User: How can a binder grip a site made mostly of loops, where glycines offer little but backbone, with a few apolar and charged side chains around them? The target is a bacterial O-acetyl-ADP-ribose deacetylase, and the starting design is a 91-residue minibinder.

Target: MSTNSGKGPIGPQSQSQPPRSCDRVSVVRGDITEQHVDAIVNAANTTLLGGGGVDGAIHRAAGPELLAECRAIGGCNTGDAVITRGYQLPAKNVIHTVGPIWQGGGAGEADLLAGCYRSSLILAAKHGVRTLAFPSISTGAYRYPLEQASQIAMRTVTRHLEADPSIDEVIFVCFNERTRDAYQRALDAELPIR

Starting design: MKKSEREEVIEFLKELIEEYKDDLGIPDKDFEELLEMAKTNEHVKSLKELYEFIFQFVGSYLEYHGLVSEPIDKAFDEFLEKLKKFVKKLE

Here is the predicted structure of the unmutated complex.
Amino acid sequence: MSTNSGKGPIGPQSQSQPPRSCDRVSVVRGDITEQHVDAIVNAANTTLLGGGGVDGAIHRAAGPELLAECRAIGGCNTGDAVITRGYQLPAKNVIHTVGPIWQGGGAGEADLLAGCYRSSLILAAKHGVRTLAFPSISTGAYRYPLEQASQIAMRTVTRHLEADPSIDEVIFVCFNERTRDAYQRALDAELPIR
Amino acid sequence: MKKSEREEVIEFLKELIEEYKDDLGIPDKDFEELLEMAKTNEHVKSLKELYEFIFQFVGSYLEYHGLVSEPIDKAFDEFLEKLKKFVKKLE
Repeated sequence: MSTNSGKGPIGPQSQSQPPRSCDRVSVVRGDITEQHVDAIVNAANTTLLGGGGVDGAIHRAAGPELLAECRAIGGCNTGDAVITRGYQLPAKNVIHTVGPIWQGGGAGEADLLAGCYRSSLILAAKHGVRTLAFPSISTGAYRYPLEQASQIAMRTVTRHLEADPSIDEVIFVCFNERTRDAYQRALDAELPIR
Repeated sequence: MKKSEREEVIEFLKELIEEYKDDLGIPDKDFEELLEMAKTNEHVKSLKELYEFIFQFVGSYLEYHGLVSEPIDKAFDEFLEKLKKFVKKLE
């Protein structure tokens, strides 16, 4: 049972209440490797040893010490996450998570994708990360349908933030407008707006 | 997987790259990176895992660079289908 008035915008009597979870989430178009945040999330593969796309860009921007740390960790299961230093990135840390490859929806992909977001947020809180940036996980050539993936992402993140005041801001950083628009629609659907 | 099987997939992958690189829009240096990783990633231990690694690399590259159009998607589908058939032939 909540004991506060819990509703409405911030006012003098409600100043002790945390911001609503949705007020702490934003969607932008940009390059995740340029974000000045406590951690960025890498859409990694299970080997952690680099890849194409955002994974490759993060490794190139971070410099070679990132790969060395990833090699020492030895891997990461789909739906799970690990954390490393950010090295030459503006971000202080990288959280590496492995999204599912879409196989039609019957292989537990929704739970695995939600797990990526939950595992990343749990690690963020454990390591004192207050600002976190996500890419679009699994929606490109992993072929997760964009609308479904964005809905899972926003529901999972906003629900986690309701229970975790330690994270001040989550930013979804999208490389193109189609992806940004889908994530913005999913965020809007989580807002208490008719 | 045997060393000879990995080497056969790498040589076939080189052929696929030459056939599809202009259609996919991936520069030579990034394909060279894929080839090196596919050759040397010791955590890829089976032909299935090698196929998935290549699929994940190329697909993630296309997403990151916004290379999402019907012609590119068709080229990628063809690339993957040819690779999958070759890998299955070795199994």

Model: It has to fit that surface while compensating for any polar groups it shields from water. Every structure and binding outcome here is computed, and none is measured.

User: Does phenylalanine in place of Gln56 make the binder stick better?

Model: No, predicted binding stays roughly where it was. On binder helix 3, the glutamine rests against target Tyr142, while the ring also reaches Ala43, Ala44, Asn45, Gly51 and Asp55. The contacts don't explain why this wider reach brings no gain. The starting sequence remains the working design.

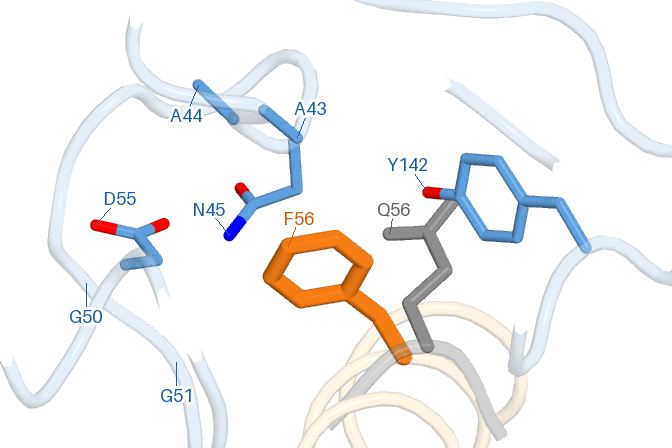
Phenylalanine (orange) in place of Gln56 (gray), with target residues in blue, including Ala43, Asn45, Asp55 and Tyr142. Each close-up shows one of several predicted models, with close polar atoms joined by dashes; a bond that most other predictions lack is treated as absent in the text.

User: Is binding preserved, improved or reduced with tyrosine in place of Asn41 and histidine in place of Ser60?

Model: Reduced, by prediction, so both swaps are dropped. Asn41, in a binder loop, hydrogen-bonds to target Thr47, and Ser60 on helix 3 skims target Gly52, Gly53, Ala141 and Tyr142. Larger side chains may crowd either spot, but this variant cannot be placed reliably on the target, leaving the cause open.

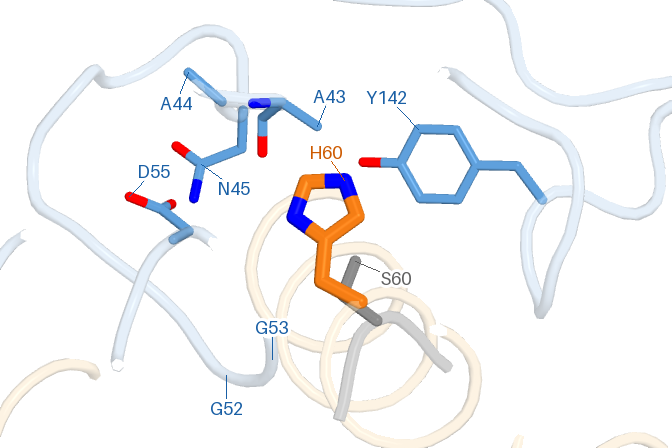
Histidine in place of Ser60, with target Asn45, Gly52, Gly53, Asp55 and Tyr142.

User: Are arginine in place of His43 and phenylalanine in place of Gln56 tolerated together without loss of affinity?

Model: Yes, and predicted affinity even improves greatly. In the binder loop, arginine keeps histidine's contacts with target Thr47 and Leu49, extends to Arg71 and Gly74, and hydrogen-bonds to the Arg71 backbone. Phe56 again spreads across the site, while binder Glu33 loses its salt bridge to target Arg60. Since Phe56 alone changes little, the arginine appears decisive, though it may need the ring alongside it. Both swaps enter the working design.

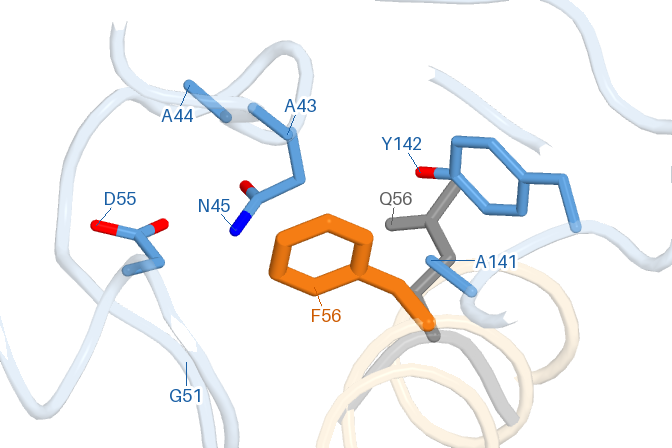
Phenylalanine in place of Gln56, with target Ala43, Asn45, Gly51, Ala141 and Tyr142.

User: Is the variant with tyrosine in place of Phe55 a poorer binder than the working design?

Model: Yes, it is predicted to be poorer, and is set aside. Phe55 on helix 3 lies against target Ile101, Ala141, Tyr142 and Arg143. Tyrosine loses Ile101 and only grazes the others, suggesting that its added hydroxyl fits this largely apolar patch badly.

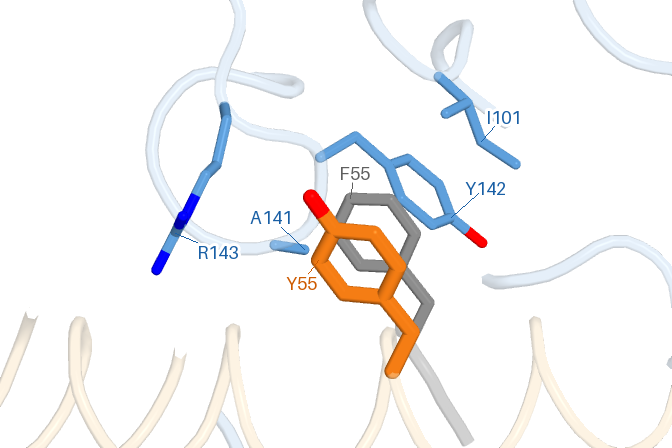
Tyrosine in place of Phe55, with target Ile101, Ala141, Tyr142 and Arg143.

User: True or false: isoleucine in place of Phe56 would cost some binding.

Model: True, predicted binding falls, so Phe56 stays. Isoleucine keeps target Ala141 and Tyr142 and adds Ile101, but gives up Ala43, Ala44, Asn45, Gly51 and Asp55. Glutamine manages without those contacts in the starting design, so isoleucine's branching near the backbone may be part of the trouble.

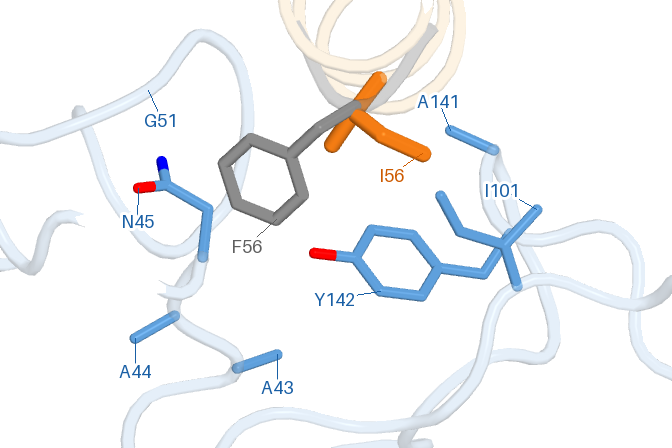
Isoleucine in place of Phe56, with target Ala43, Asn45, Ile101 and Tyr142.

User: Is tyrosine in place of Phe57 likely to harm binding?

Model: No, it is predicted to be neutral. Either ring on helix 3 covers target Gly51 and Gly52, whose exposed backbone plausibly suits a flat side chain. The hydroxyl finds no new partner, and Phe57 is kept.

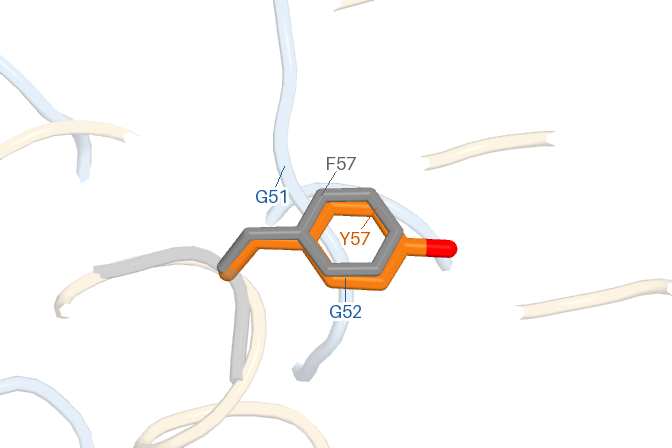
Tyrosine in place of Phe57, with target Gly51 and Gly52.

User: Does isoleucine in place of Phe53 strengthen binding?

Model: No, modelled binding is much worse, so Phe53 remains. The ring on helix 3 meets target Asn45, whereas isoleucine only brushes Thr47. Binder Met37, Phe55 and Phe56 lose touch with target Gly50, Arg143 and Ala141, respectively, although the Glu33 salt bridge returns. Phe53 may therefore matter by supporting the surrounding interface.

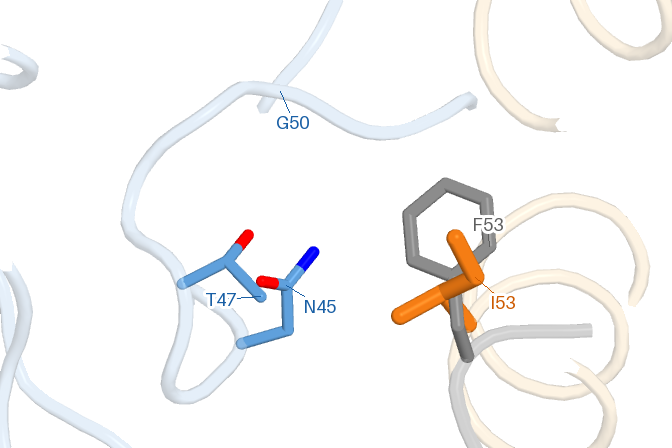
Isoleucine in place of Phe53, with target Asn45, Thr47 and Gly50.

User: Is binding preserved, improved or reduced with isoleucine in place of Asp77?

Model: Preserved, in the prediction. Asp77 on helix 4 forms a salt bridge with target Arg143. Isoleucine leans against that arginine instead, and binder Asp73 takes over the bridge, which probably compensates. The working design keeps Asp77.

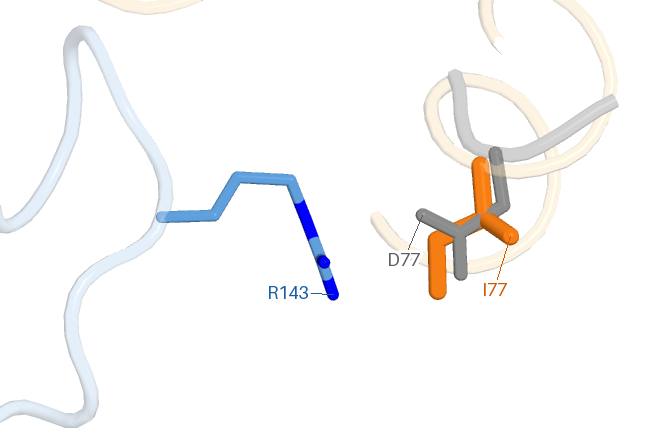
Isoleucine in place of Asp77, with target Arg143.

User: Can the binder take leucine in place of Tyr64 and glutamine in place of Phe76 without losing affinity?

Model: No, predicted affinity drops sharply, and neither is kept. Tyr64 on helix 3 nestles among target Gly53, Val54, Ala57 and Phe175, while Phe76 on helix 4 meets target Arg143. Removing both rings may strip away useful packing, but the variant has no dependable modelled arrangement, and neither swap can be singled out.

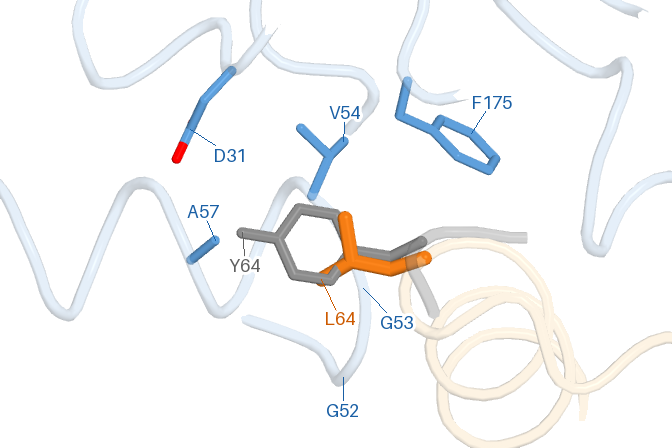
Leucine in place of Tyr64, with target Gly53, Val54, Ala57 and Phe175.

User: Is the variant with aspartate in place of Glu52 and arginine in place of Tyr61 a poorer binder?

Model: Yes, far poorer by prediction, so both helix 3 swaps are discarded. Either acid touches target Ile101. Arginine hydrogen-bonds to the backbone of target Gly52, which tyrosine only skims. However, binder Asn41 loses target Leu49, and Phe56 loses target Ala43 and Ala141. Those losses may outweigh the new bond, though each swap's share is unknown.

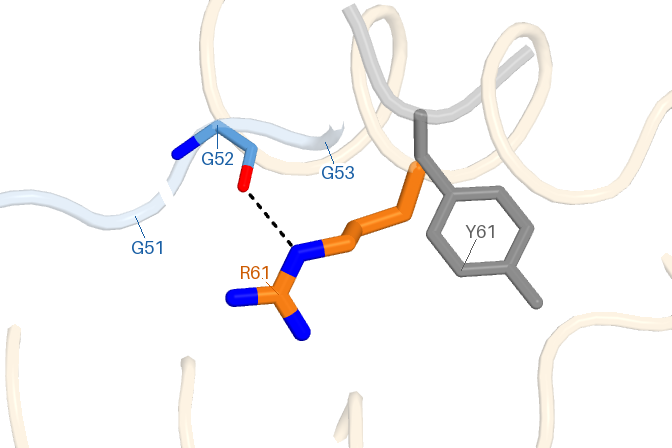
Arginine in place of Tyr61, with target Gly51, Gly52 and Gly53.

User: True or false: methionine in place of Phe55 would cost some binding.

Model: False, it gains predicted binding and joins the working design. Methionine holds target Ile101 and Tyr142 but releases Ala141 and Arg143, and binder Phe53 eases off target Asn45. Elsewhere, binder Glu63 gains a backbone hydrogen bond to target Asn176, while target Arg178 picks up packing from Val68 and a salt bridge from Asp73. A flexible apolar chain may let the binder settle in a way that neither ring allows.

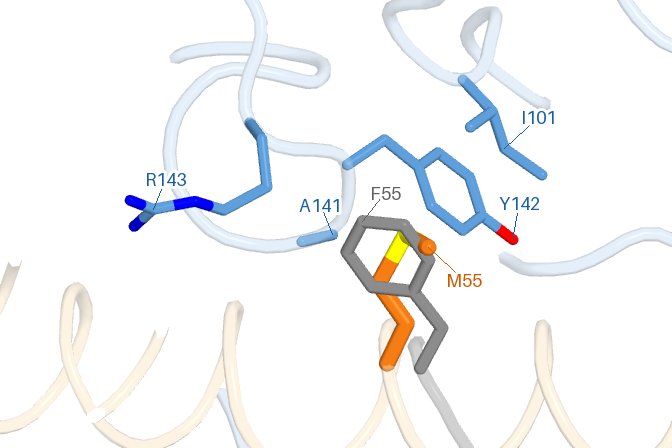
Methionine in place of Phe55, with target Ile101, Ala141, Tyr142 and Arg143.

User: With Met55 present, is tyrosine in place of Phe57 likely to be harmful?

Model: No, the expected effect is again neutral. Both rings lie on target Gly51 and Gly52, so the hydroxyl seems to matter little. The working design is unchanged.

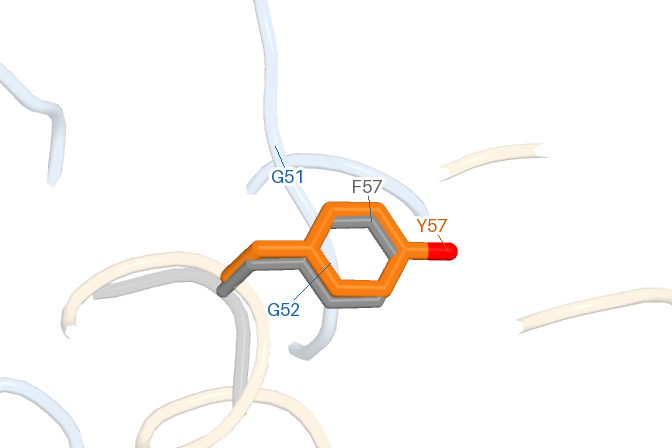
Tyrosine in place of Phe57, beside target Gly51 and Gly52.

User: Do arginine in place of Glu63 and methionine in place of Phe76 make the binder stick better?

Model: No, predicted binding is far worse, and both are dropped. Glu63 on helix 3 hydrogen-bonds to target Thr139, Gly140 and Asn176. Arginine touches Phe175 but retains only the Thr139 bond, and unlike glutamate its side chain cannot accept a bond from a backbone amide. Methionine scarcely reaches target Arg143, where Phe76 rests, and binder Ser60 loses its hydrogen bond to target Gly53. Either swap could be responsible.

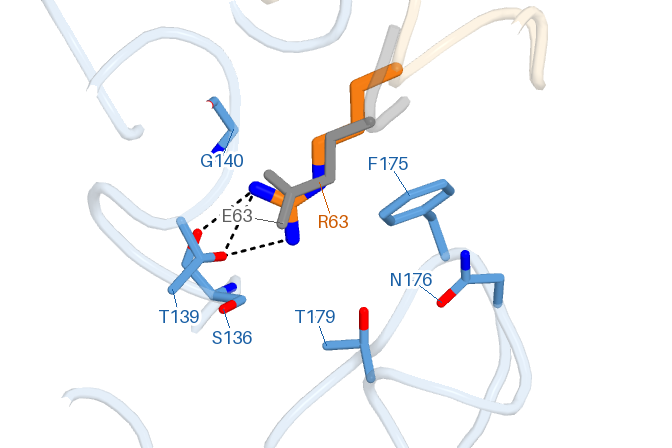
Arginine in place of Glu63, with target Thr139, Gly140, Phe175 and Asn176.

User: Is binding preserved, improved or reduced with arginine in place of Lys39?

Model: Preserved, as modelled. This helix 2 position makes no lasting contact with the target either way, and its charge is unchanged, which probably explains the indifference. Lys39 stays.

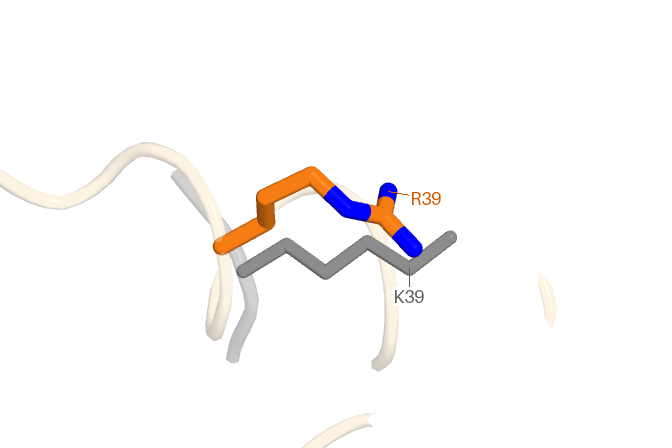
Arginine in place of Lys39, with no target residue near enough to draw.

User: Are glutamate in place of Phe53 and leucine in place of Phe56 tolerated without loss of affinity?

Model: No, the predicted loss is large, so both phenylalanines remain. Glutamate gains a hydrogen bond to target Asn45, which Phe53 now only grazes, but leucine keeps just Ala141 and Tyr142 of Phe56's target partners. Binder Met37, Asn41 and Ser60 also lose contacts. A new polar bond apparently cannot replace the rings' bulk, though the two effects are not separated.

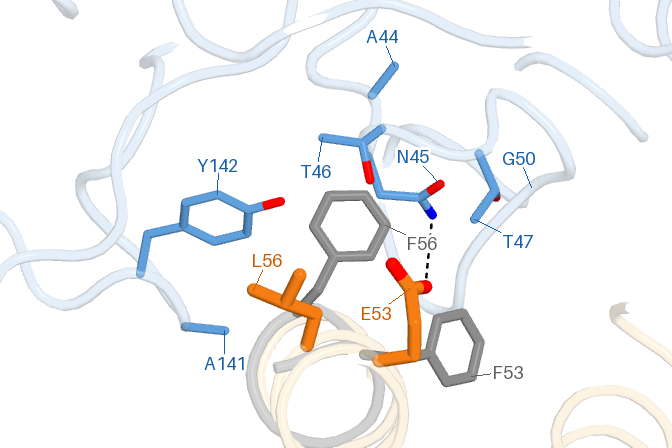
Leucine in place of Phe56 and glutamate in place of Phe53, with target Asn45, Gly50, Ala141 and Tyr142.

User: Is the variant with glutamate in place of Asp73 a poorer binder than the working design?

Model: No, it is predicted to be about equivalent. Either acid on helix 4 forms a salt bridge with target Arg178, suggesting that charge matters more than length. Contacts elsewhere with target Ala141 and Asn176 slip at no evident cost. Asp73 is retained.

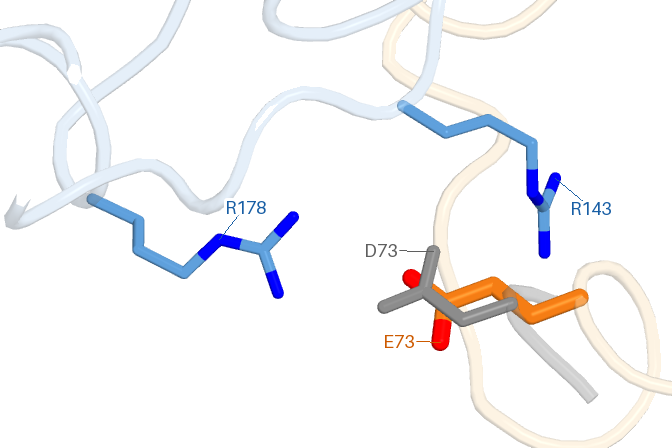
Glutamate in place of Asp73, with target Arg143 and Arg178.

User: True or false: tyrosine in place of Phe57 with alanine in place of Leu80 would cost some binding.

Model: True, computed binding weakens, and neither is adopted. Tyrosine still covers target Gly51 and Gly52, but alanine on helix 4 loses leucine's contact with target Arg143, and binder Met55 comes away from target Ile101 and Tyr142. Since the tyrosine alone is neutral, the likely cause is losing Leu80, which may brace this part of the interface.

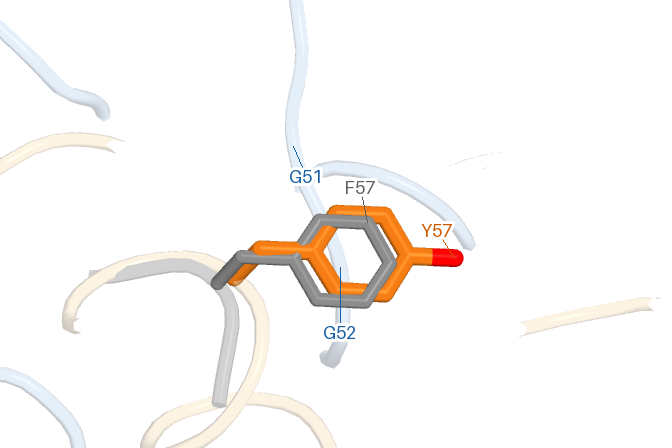
Tyrosine in place of Phe57, shown with target Gly51 and Gly52.

User: Which design comes out best overall?

Model: The one with arginine in place of His43, methionine in place of Phe55 and phenylalanine in place of Gln56. It is predicted to bind far better than the start, and its interface is modelled with confidence.

Final design: MKKSEREEVIEFLKELIEEYKDDLGIPDKDFEELLEMAKTNERVKSLKELYEFIMFFVGSYLEYHGLVSEPIDKAFDEFLEKLKKFVKKLE

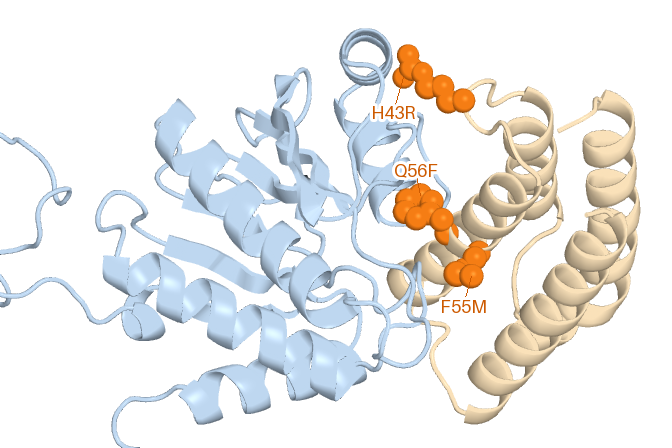
The whole final complex, with the target pale blue, the binder pale orange and the side chains that differ from the start as orange spheres.

User: What does this target want from a binder?

Model: The predictions favor a helix that lays aromatic rings along the target's glycine-rich loop and its surroundings: Phe56 reaching between target Asn45 and Tyr142, phenylalanine or tyrosine at binder position 57, and Phe53 in apparent support. At binder position 55, flexible methionine is preferred to either ring tried. In the binder loop, they favor a long hydrogen-bond donor, Arg43, reaching the backbone of target Arg71, at least alongside Phe56.

On helix 4, the favored design offers acids to target Arg143 and Arg178, with some latitude, and the apolar bulk of Leu80 to Arg143. The binder's hydrogen-bonding Asn41, Ser60 and Glu63 and aromatic Tyr64 and Phe76 also look worth keeping, although that evidence comes only from paired swaps.

The predictions argue against isoleucine at binder position 53 or 56, tyrosine at 55, shrinking Leu80, and accepting a new hydrogen bond at the price of packing elsewhere.